The target is a nucleotidyltransferase from Bacillales, possibly just one domain of it. Its binding site combines the polar face of a helix with neighbouring loops that offer aromatic and proline side chains.

Target sequence: MVQTCEKLKQDLKKLEPIEFYMKYIIKSYNWYFEEVLEREEQELINITDDFKEIIMKNFKVGFHSVQMVGSAKIGFSLSPKKSFREFIRFDSNSEDYEDKYDKVSDLDLAIISPRLFEEIWAAIRTANKVKRLPAKKYNSITNAIFNGYINDSSLEYVTGGLHLVKDTINSANVELKDTFSIPNPISYRIYRSWEDLENYQLIGIENARRNIL

The starting design was a helical minibinder of 94 residues: SYIEKLLEFIDDDDPFIKRVARRISDRSAKRLLDASPGLSKKLRKELYKALEANPEKREKFIAKLMVIRANFKSPKEYAKLVKEFIEKLKKKAS

The two are predicted to dock like this:
């Protein structure tokens, strides 16, 4: 299914947030695989299954414990600050890319694991006892944890206890990027539960809807 | 960070790098070298030359490059890391 910004905005106005979430986030259509990797529609189930298997094996989570979200999944950002900006690709035809482009979009992966969430949270608590986190980072990290998620970027501030999780992310990145020829960065967010992922996405959908009404 | 340590100790044998190297095929290495998006044509040529100057360690260095490519945050950061990687390889060849 080909996504357009106009179709996205129409559905954002017409559909209840939960219906939009189901249609664009949960359903198996994947904009990145079809539009950037140029995979045919009949291949998408197998590609998605292979993607999930790599995550399952590296993170030691269930096969159904991963969900791609964000502009890679939908084709466009729902962030009000980005004004429904299209996913930013690497330009494969650019001869002078490195000095001309500051930013490309990430593939955003939600990993649903109460076990991993608790392990990371405990490690962050231990690290904060040894060396207190800067106040802004402490507030950001604790607010995320309160809302049921932990960003992979939060691991930058933890020096012990999370070496295995960092190795897992590195291994998954290598395997995913090699297997699917993905040029974009991959970002991981660990959610405590599916309900926490849904709540986060619904808030984002509500905010996006308000910005076009 | 791990990437900084990887560059600092470019010639070291790292168990994770050995695992990545075992997965490397000629197709994967060629895809990495030919499809290094976000790098200029000039920088890609320098990278290739640096890798071929160390043929006996080529698989290890390509594995390290795959890890760098897997973990950058922006195109500018990737280009910077590749430039550092090339300089480290040139020092090993001399």
């Amino acid at each position: 299914m080909v996504q357009t910004c106009e179709k996205l905005k129409q559905d954002l106005k017409k559909l209840e947030p939960i219906e939009f979430y189901m249609k664009y986030i949960i359903k198996s259509y994947n904009w990145y695989f079809e539009e950037v990797l140029e995979r045919e529609e009949q291949e998408l189930i197998n590609i998605t299954d292979d993607f999930k298997e790599i995550i399952m094996k590296n993170f030691k989570v269930g096969f159904h414990s991963v969900q791609m979200v964000g502009s890679a999944k939908i084709g466009f950002s729902l962030s009000p600050k980005k004004s429904f900006r299209e996913f930013i690709r690497f330009d494969s035809n650019s001869e002078d890319y490195e000095d001309k482009y500051d930013k490309v979009s990430d593939l955003d992966l939600a990993i649903i694991s109460p076990r991993l969430f608790e392990e990371i949270w405990a490690a962050i608590r231990t690290a904060n006892k040894v060396k207190r986190l800067p106040a802004k980072k402490y507030n950001s990290i604790t607010n995320a944890i309160f809302n049921g998620y932990i960003n992979d970027s939060s691991l930058e501030y933890v020096t012990g206890g999370l070496h295995l999780v960092k190795d897992t992310i590195n291994s998954a990145n290598v395997e995913l990027k090699d297997t699917f020829s993905i040029p974009n960065p991959i970002s991981y967010r660990i959610y405590r539960s599916w309900e926490d992922l849904e709540n986060y996405q619904l808030i984002g959908i509500e905010n996006a809807r308000r910005n076009i009404l | 960070s791990y990437i900084e340590k990887l560059l600092e100790f470019i010639d070291d044998d790292d168990p994770f790098i050995k695992r990545v190297a075992r997965r490397i095929s000629d197709r994967s290495a060629k895809r990495l070298l030919d499809a290094s998006p976000g790098l200029s044509k000039k920088l890609r040529k320098e990278l290739y030359k640096a890798l071929e100057a160390n043929p006996e360690k080529r698989e290890k260095f390509i594995a390290k490059l795959m890890v760098i490519r897997a973990n950058f945050k922006s195109p500018k950061e990737y280009a910077k890391l590749v430039k550092e990687f090339i300089e480290k390889l040139k020092k090993k060849a001399s």

The helical face includes target N170, N173, V174, K177 and D178, while the loops supply target F90, Y101, V104, P183 and P185. All structures and binding outcomes here were computed, not measured. Each mutant was made from the best design so far, which I'll call the working design.

The first mutant combined L39Q and A79S. Binder loop residue L39 had grazed target S94, E95, Y97 and E98, and A79 in helix 6 had rested against target E98. The way I see it, the pair was a predicted loss for binding. The mutant could not be placed reliably on the target, so I can only suspect that making both side chains polar weakened local packing.

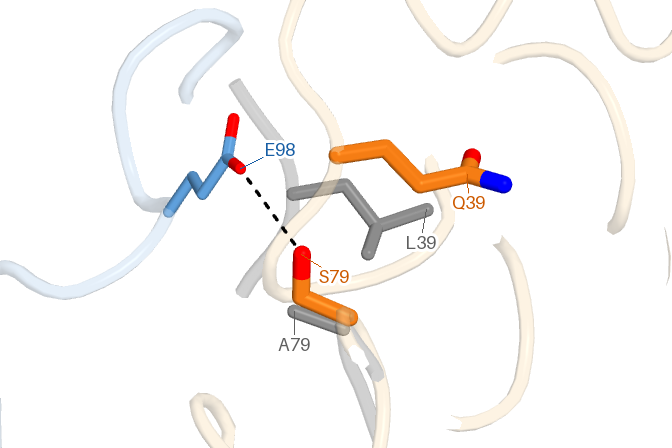
L39Q and A79S near target E98, with old side chains in gray, new ones in orange and target residues in blue. The close-ups each come from a single predicted structure, whose polar contacts are dashed; the discussion ignores those that don't recur across predictions.

Next came L39I, at that same lightly touching loop position, with V67W in helix 5, where valine had just reached target V174. It seemed that these changes, placed in the working design, were highly unfavorable to predicted binding. No dependable pose emerged. Tryptophan may have been too bulky beside the target helix, though the branched isoleucine could also have strained the loop.

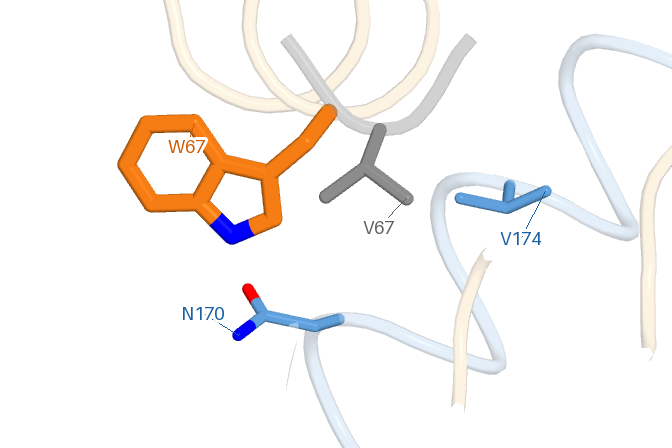
V67W with target N170 and V174.

A70Q was paired with P75R. Binder A70, in helix 5, had packed against target N173 and V174, with backbone hydrogen bonds to target N173 and K177. Binder P75, in helix 6, had nestled among target F90, Y101, K103 and V104. This mutant's modelled binding was far weaker than the working design's. Its contacts were uncertain, but both changes put long polar side chains where compact ones had fitted.

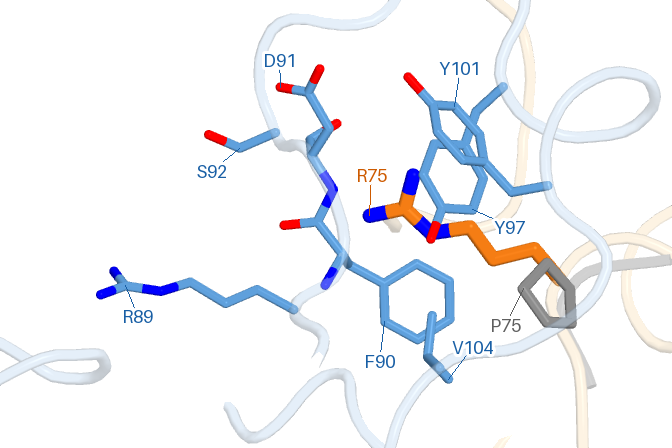
P75R laid onto the earlier pose, with target R89, F90, D91, S92, Y97, Y101 and V104.

Y2A removed a helix 1 ring that had brushed target N170, while A70I enlarged the alanine facing target N173 and V174. The computed verdict was strongly detrimental. No trustworthy complex was found. With the binder backbone so close to the target at position 70, isoleucine plausibly lacked room, although losing the tyrosine may have mattered too.

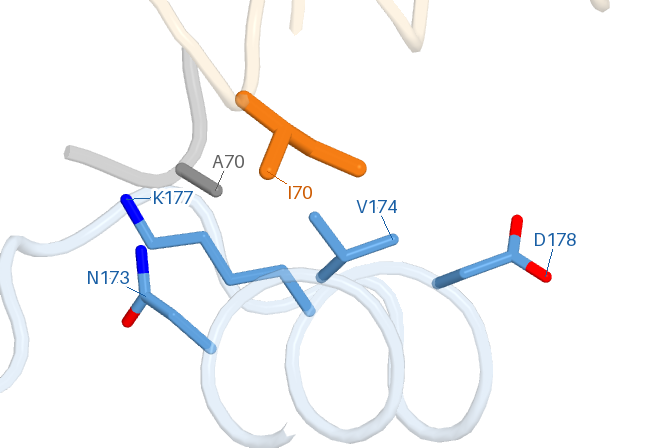
A70I with target N173, V174, K177 and D178.

K73V and S74I altered the loop between helices 5 and 6, where the lysine had lightly touched target P185 and the serine target D102. As I read it, this was a large loss for predicted binding. The pose was unresolved, and those faint contacts don't explain the drop. Two adjacent beta-branched residues might have distorted the turn.

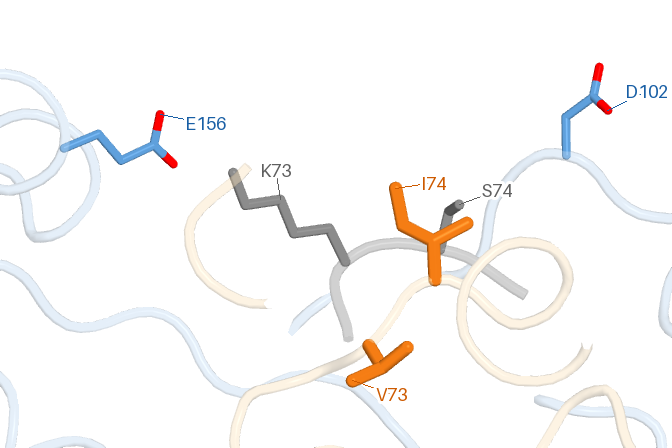
K73V and S74I laid onto the earlier pose, with target D102 and E156.

F72P replaced a loop residue that had lain against target F90 and P185, and A79V enlarged the alanine beside target E98. In the working design, the pair appeared very unfavorable to modelled binding. No convincing placement followed. Proline cannot reproduce a phenyl ring's broad contact and also restricts the backbone, either of which could have hurt.

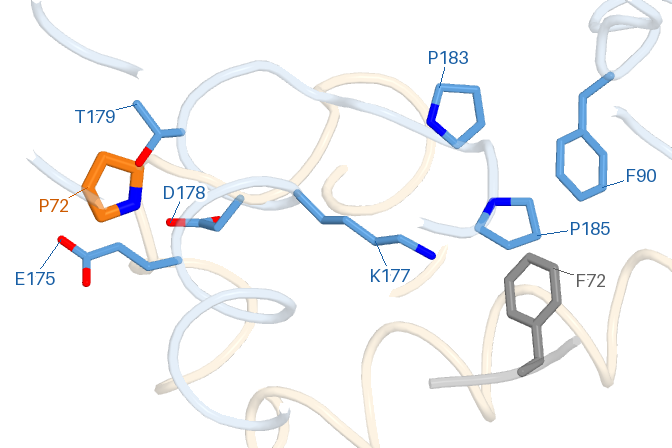
F72P laid onto the earlier pose, with target residues including F90, P183 and P185.

L39F put a ring at the position skimming target Y97 and E98, and A70L lengthened the side chain against target N173 and V174. Binding was predicted to be much weaker than the working design's. There were no reliable new contacts to inspect, but crowding at position 70 would fit the glutamine and isoleucine mutants as well.

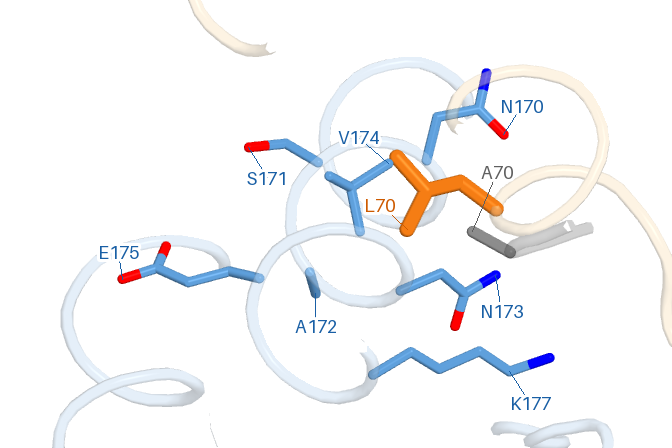
A70L laid onto the earlier pose, with target N170 through E175 and K177.

P75I and K83R both fell in helix 6. The proline had sat in the patch around target F90 and Y101, whereas the lysine had no lasting target contact. The prediction's verdict was detrimental, and the bound arrangement was uncertain. Isoleucine kept position 75 hydrophobic, so proline's shape may have counted, though K83R could have contributed.

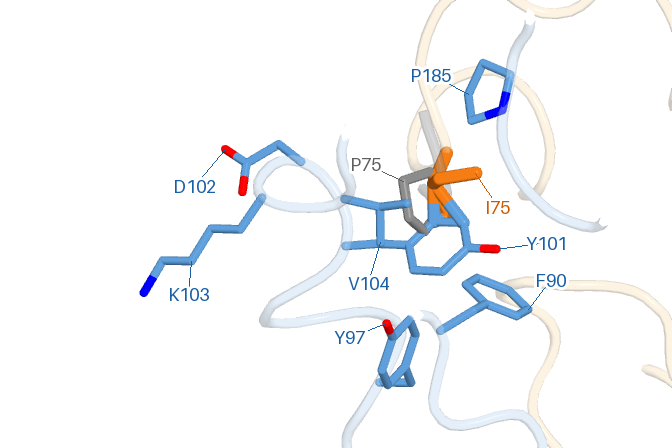
P75I with target residues including F90, Y101, K103 and V104.

G38Y and P75Y introduced two tyrosines. Binder loop residue G38 had made glancing contact with target F90, Y97 and E98, and binder P75 had also leaned on that F90. To my eye, this was a major predicted loss for binding. The mutant found no clear pose. Two large rings probably overfilled the area, and the loop may have needed glycine's flexibility.

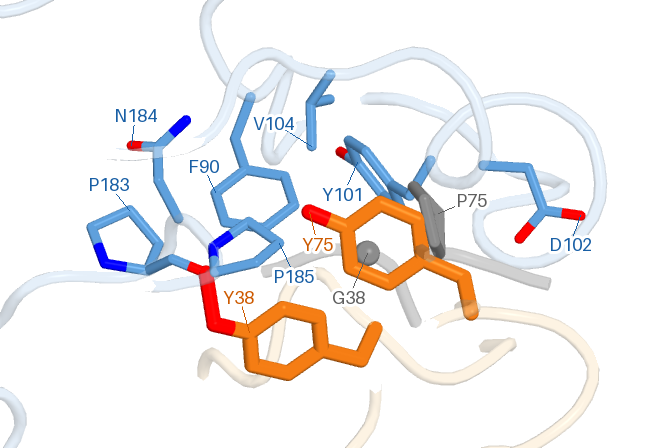
P75Y and G38Y with target residues including F90, Y101, V104 and P183.

S40D came with F72M. Binder loop residue S40 had hydrogen-bonded to target E98 through both backbone and side chain, and binder F72 had covered target F90 and P185. These changes seemed unfavorable to the working design's computed binding. With no secure pose, my guess is that aspartate was repelled by target E95 and E98, or that flexible methionine replaced the flat ring poorly.

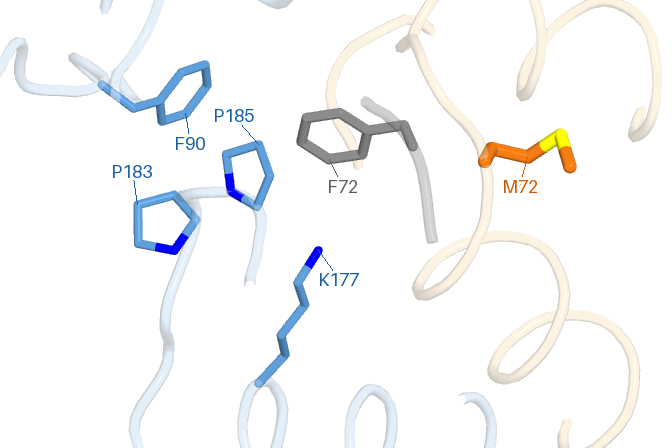
F72M with target F90, K177, P183 and P185.

S40N and R69Y were made on the still unchanged starting sequence. Binder S40 had bonded to target E98. Binder R69, in helix 5, had hydrogen-bonded to the backbone of target I182 and, through its own backbone, to target K177. This mutant's predicted binding was far stronger, and it became the working design.

Binder Y69 kept the backbone bond and now packed against target K177, while N40 gave up the bonds to target E98 and only brushed target E95. Elsewhere, binder M66 gained packing with target K177, binder N71 with target N170, and binder K73 formed a salt bridge with target D152. A ring lying along lysine's hydrocarbon stem could have seated helix 5 better, but neither change was tested alone.

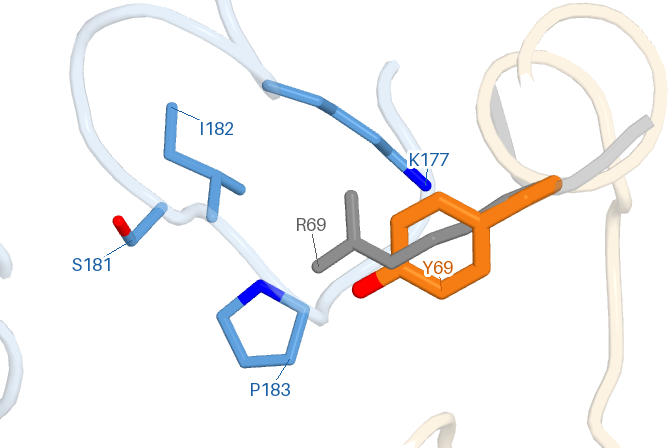
R69Y with target K177, S181, I182 and P183.

On that background came R23Y and N71Y. Binder R23, in helix 2, had lain against target E175. Binder N71, in helix 5, had contacted target N170 and hydrogen-bonded to target N173. The modelled verdict was severely detrimental, with no credible pose. Tyrosines likely suited this polar stretch badly, removing a positive charge near glutamate and a short amide partner for asparagine.

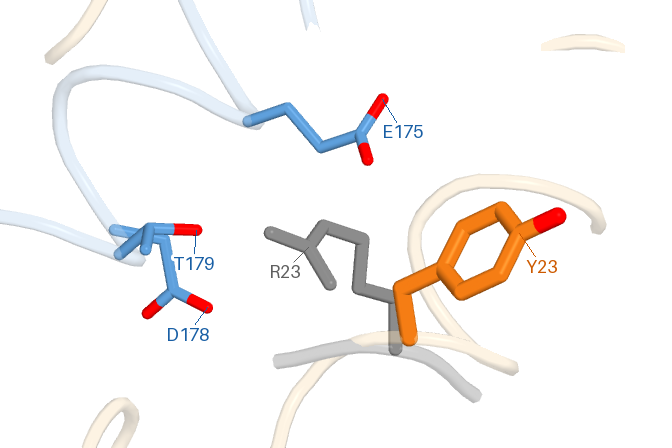
R23Y with target E175, D178 and T179.

N40I changed the residue grazing target E95, and P75M the one seated on target F90, Y101 and V104. The way I see it, they were a heavy loss for expected binding. New contacts could not be established. Methionine may have lacked proline's compact rigidity, and isoleucine may have been a poor match for a loop facing acidic residues.

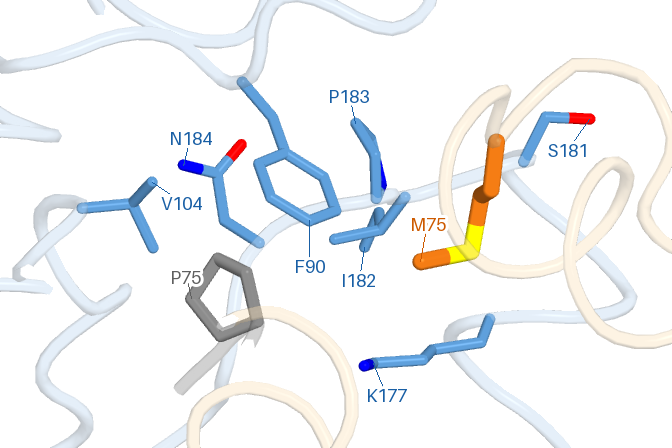
P75M laid onto the earlier pose, with target residues including F90, V104 and P183.

K73H and S74N revisited the loop after helix 5. Binder K73 had by then acquired its salt bridge to target D152 and a hydrogen bond to the backbone of target I186, while S74 scarcely met target D102. The pair looked highly unfavorable to the working design's predicted binding. Placement was unreliable, but histidine, shorter and mostly neutral, would probably not sustain that salt bridge.

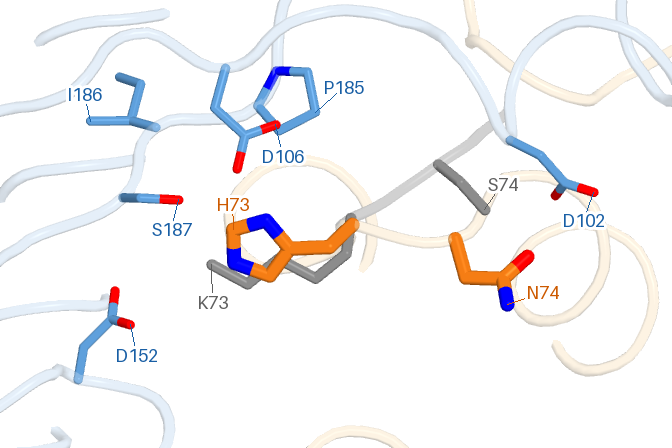
K73H and S74N with target residues including D102, D152 and I186.

A70L and F72D replaced the alanine against target N173 and V174 and the ring against target F90 and P185. Computed binding was far weaker than the working design's, and no pose could be trusted. I suspect leucine crowded the target helix while aspartate put a charge against a nonpolar patch.

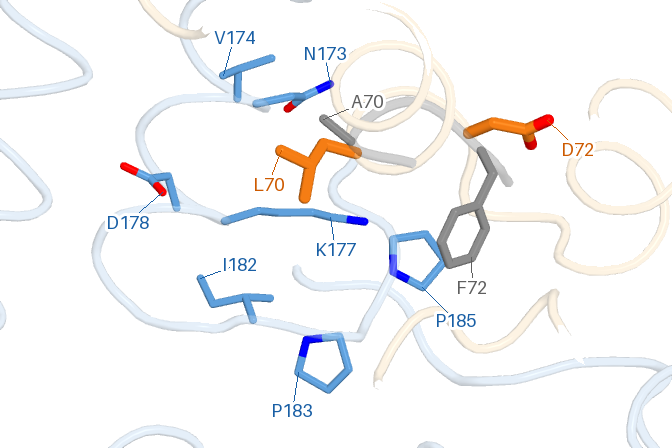
A70L and F72D laid onto the earlier pose, with target residues including N173, V174 and P185.

P15E was combined with M66F. Binder P15, in helix 2, had no persistent target contact, and M66, in helix 5, had packed against target V174, K177 and D178. The predicted verdict was strongly beneficial, and both changes were kept.

Binder F66 touched the same residues as the methionine, and E15 still made no steady contact. Binder I24 gained packing against target D178 and binder S25 a backbone hydrogen bond to it, while binder K73 lost its bond to target I186. The rigid ring may have filled the space better, and replacing proline may have let helix 2 and the following loop settle differently. The two effects could not be separated.

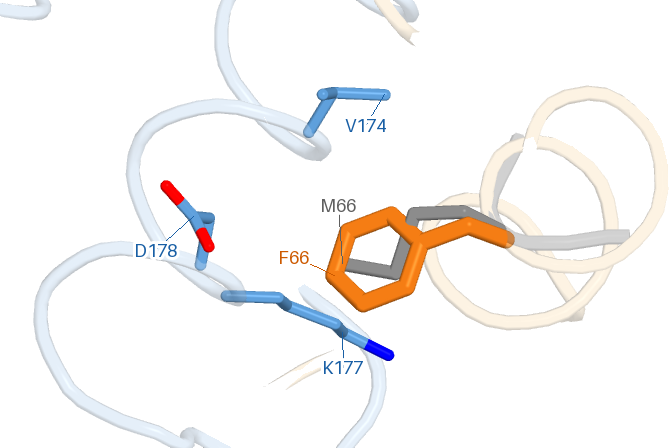
M66F with target V174, K177 and D178.

The best design overall carried P15E, S40N, M66F and R69Y. Its interface was confidently modelled, and its predicted binding was far better than the starting design's.

Final sequence: SYIEKLLEFIDDDDEFIKRVARRISDRSAKRLLDASPGLNKKLRKELYKALEANPEKREKFIAKLFVIYANFKSPKEYAKLVKEFIEKLKKKAS

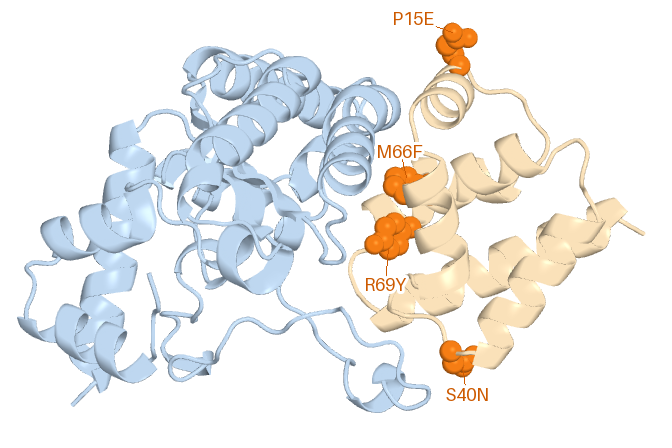
The final complex, with the target in pale blue, the binder in pale orange and side chains that differ from the start as orange spheres.

For this target, the predictions favored binder helix 5 lying close along the target helix, with aromatic side chains at 66 and 69 against target K177 and its surroundings, a small alanine at 70 against target N173 and V174, and a hydrogen-bonding asparagine at 71. Around target F90 they favored shaped nonpolar residues, namely binder P37, F72 and P75. Polar partners completed the interface: binder S25 and S28 hydrogen-bonded to target D178, binder R31 bonded to target S181, and binder R23 and K41 formed salt bridges with target E175 and E95, respectively.

The predictions disfavored every mutant that enlarged binder A70, replaced F72 or P75, altered L39, or changed K73 and S74. At binder position 40, asparagine was compatible with a large gain, whereas aspartate and isoleucine appeared only in losses. Since all changes came in pairs, these are patterns rather than isolated effects. They point toward aromatic packing where long side chains already lay along the target helix, and away from adding bulk at the closest contacts or charge against the nonpolar patch.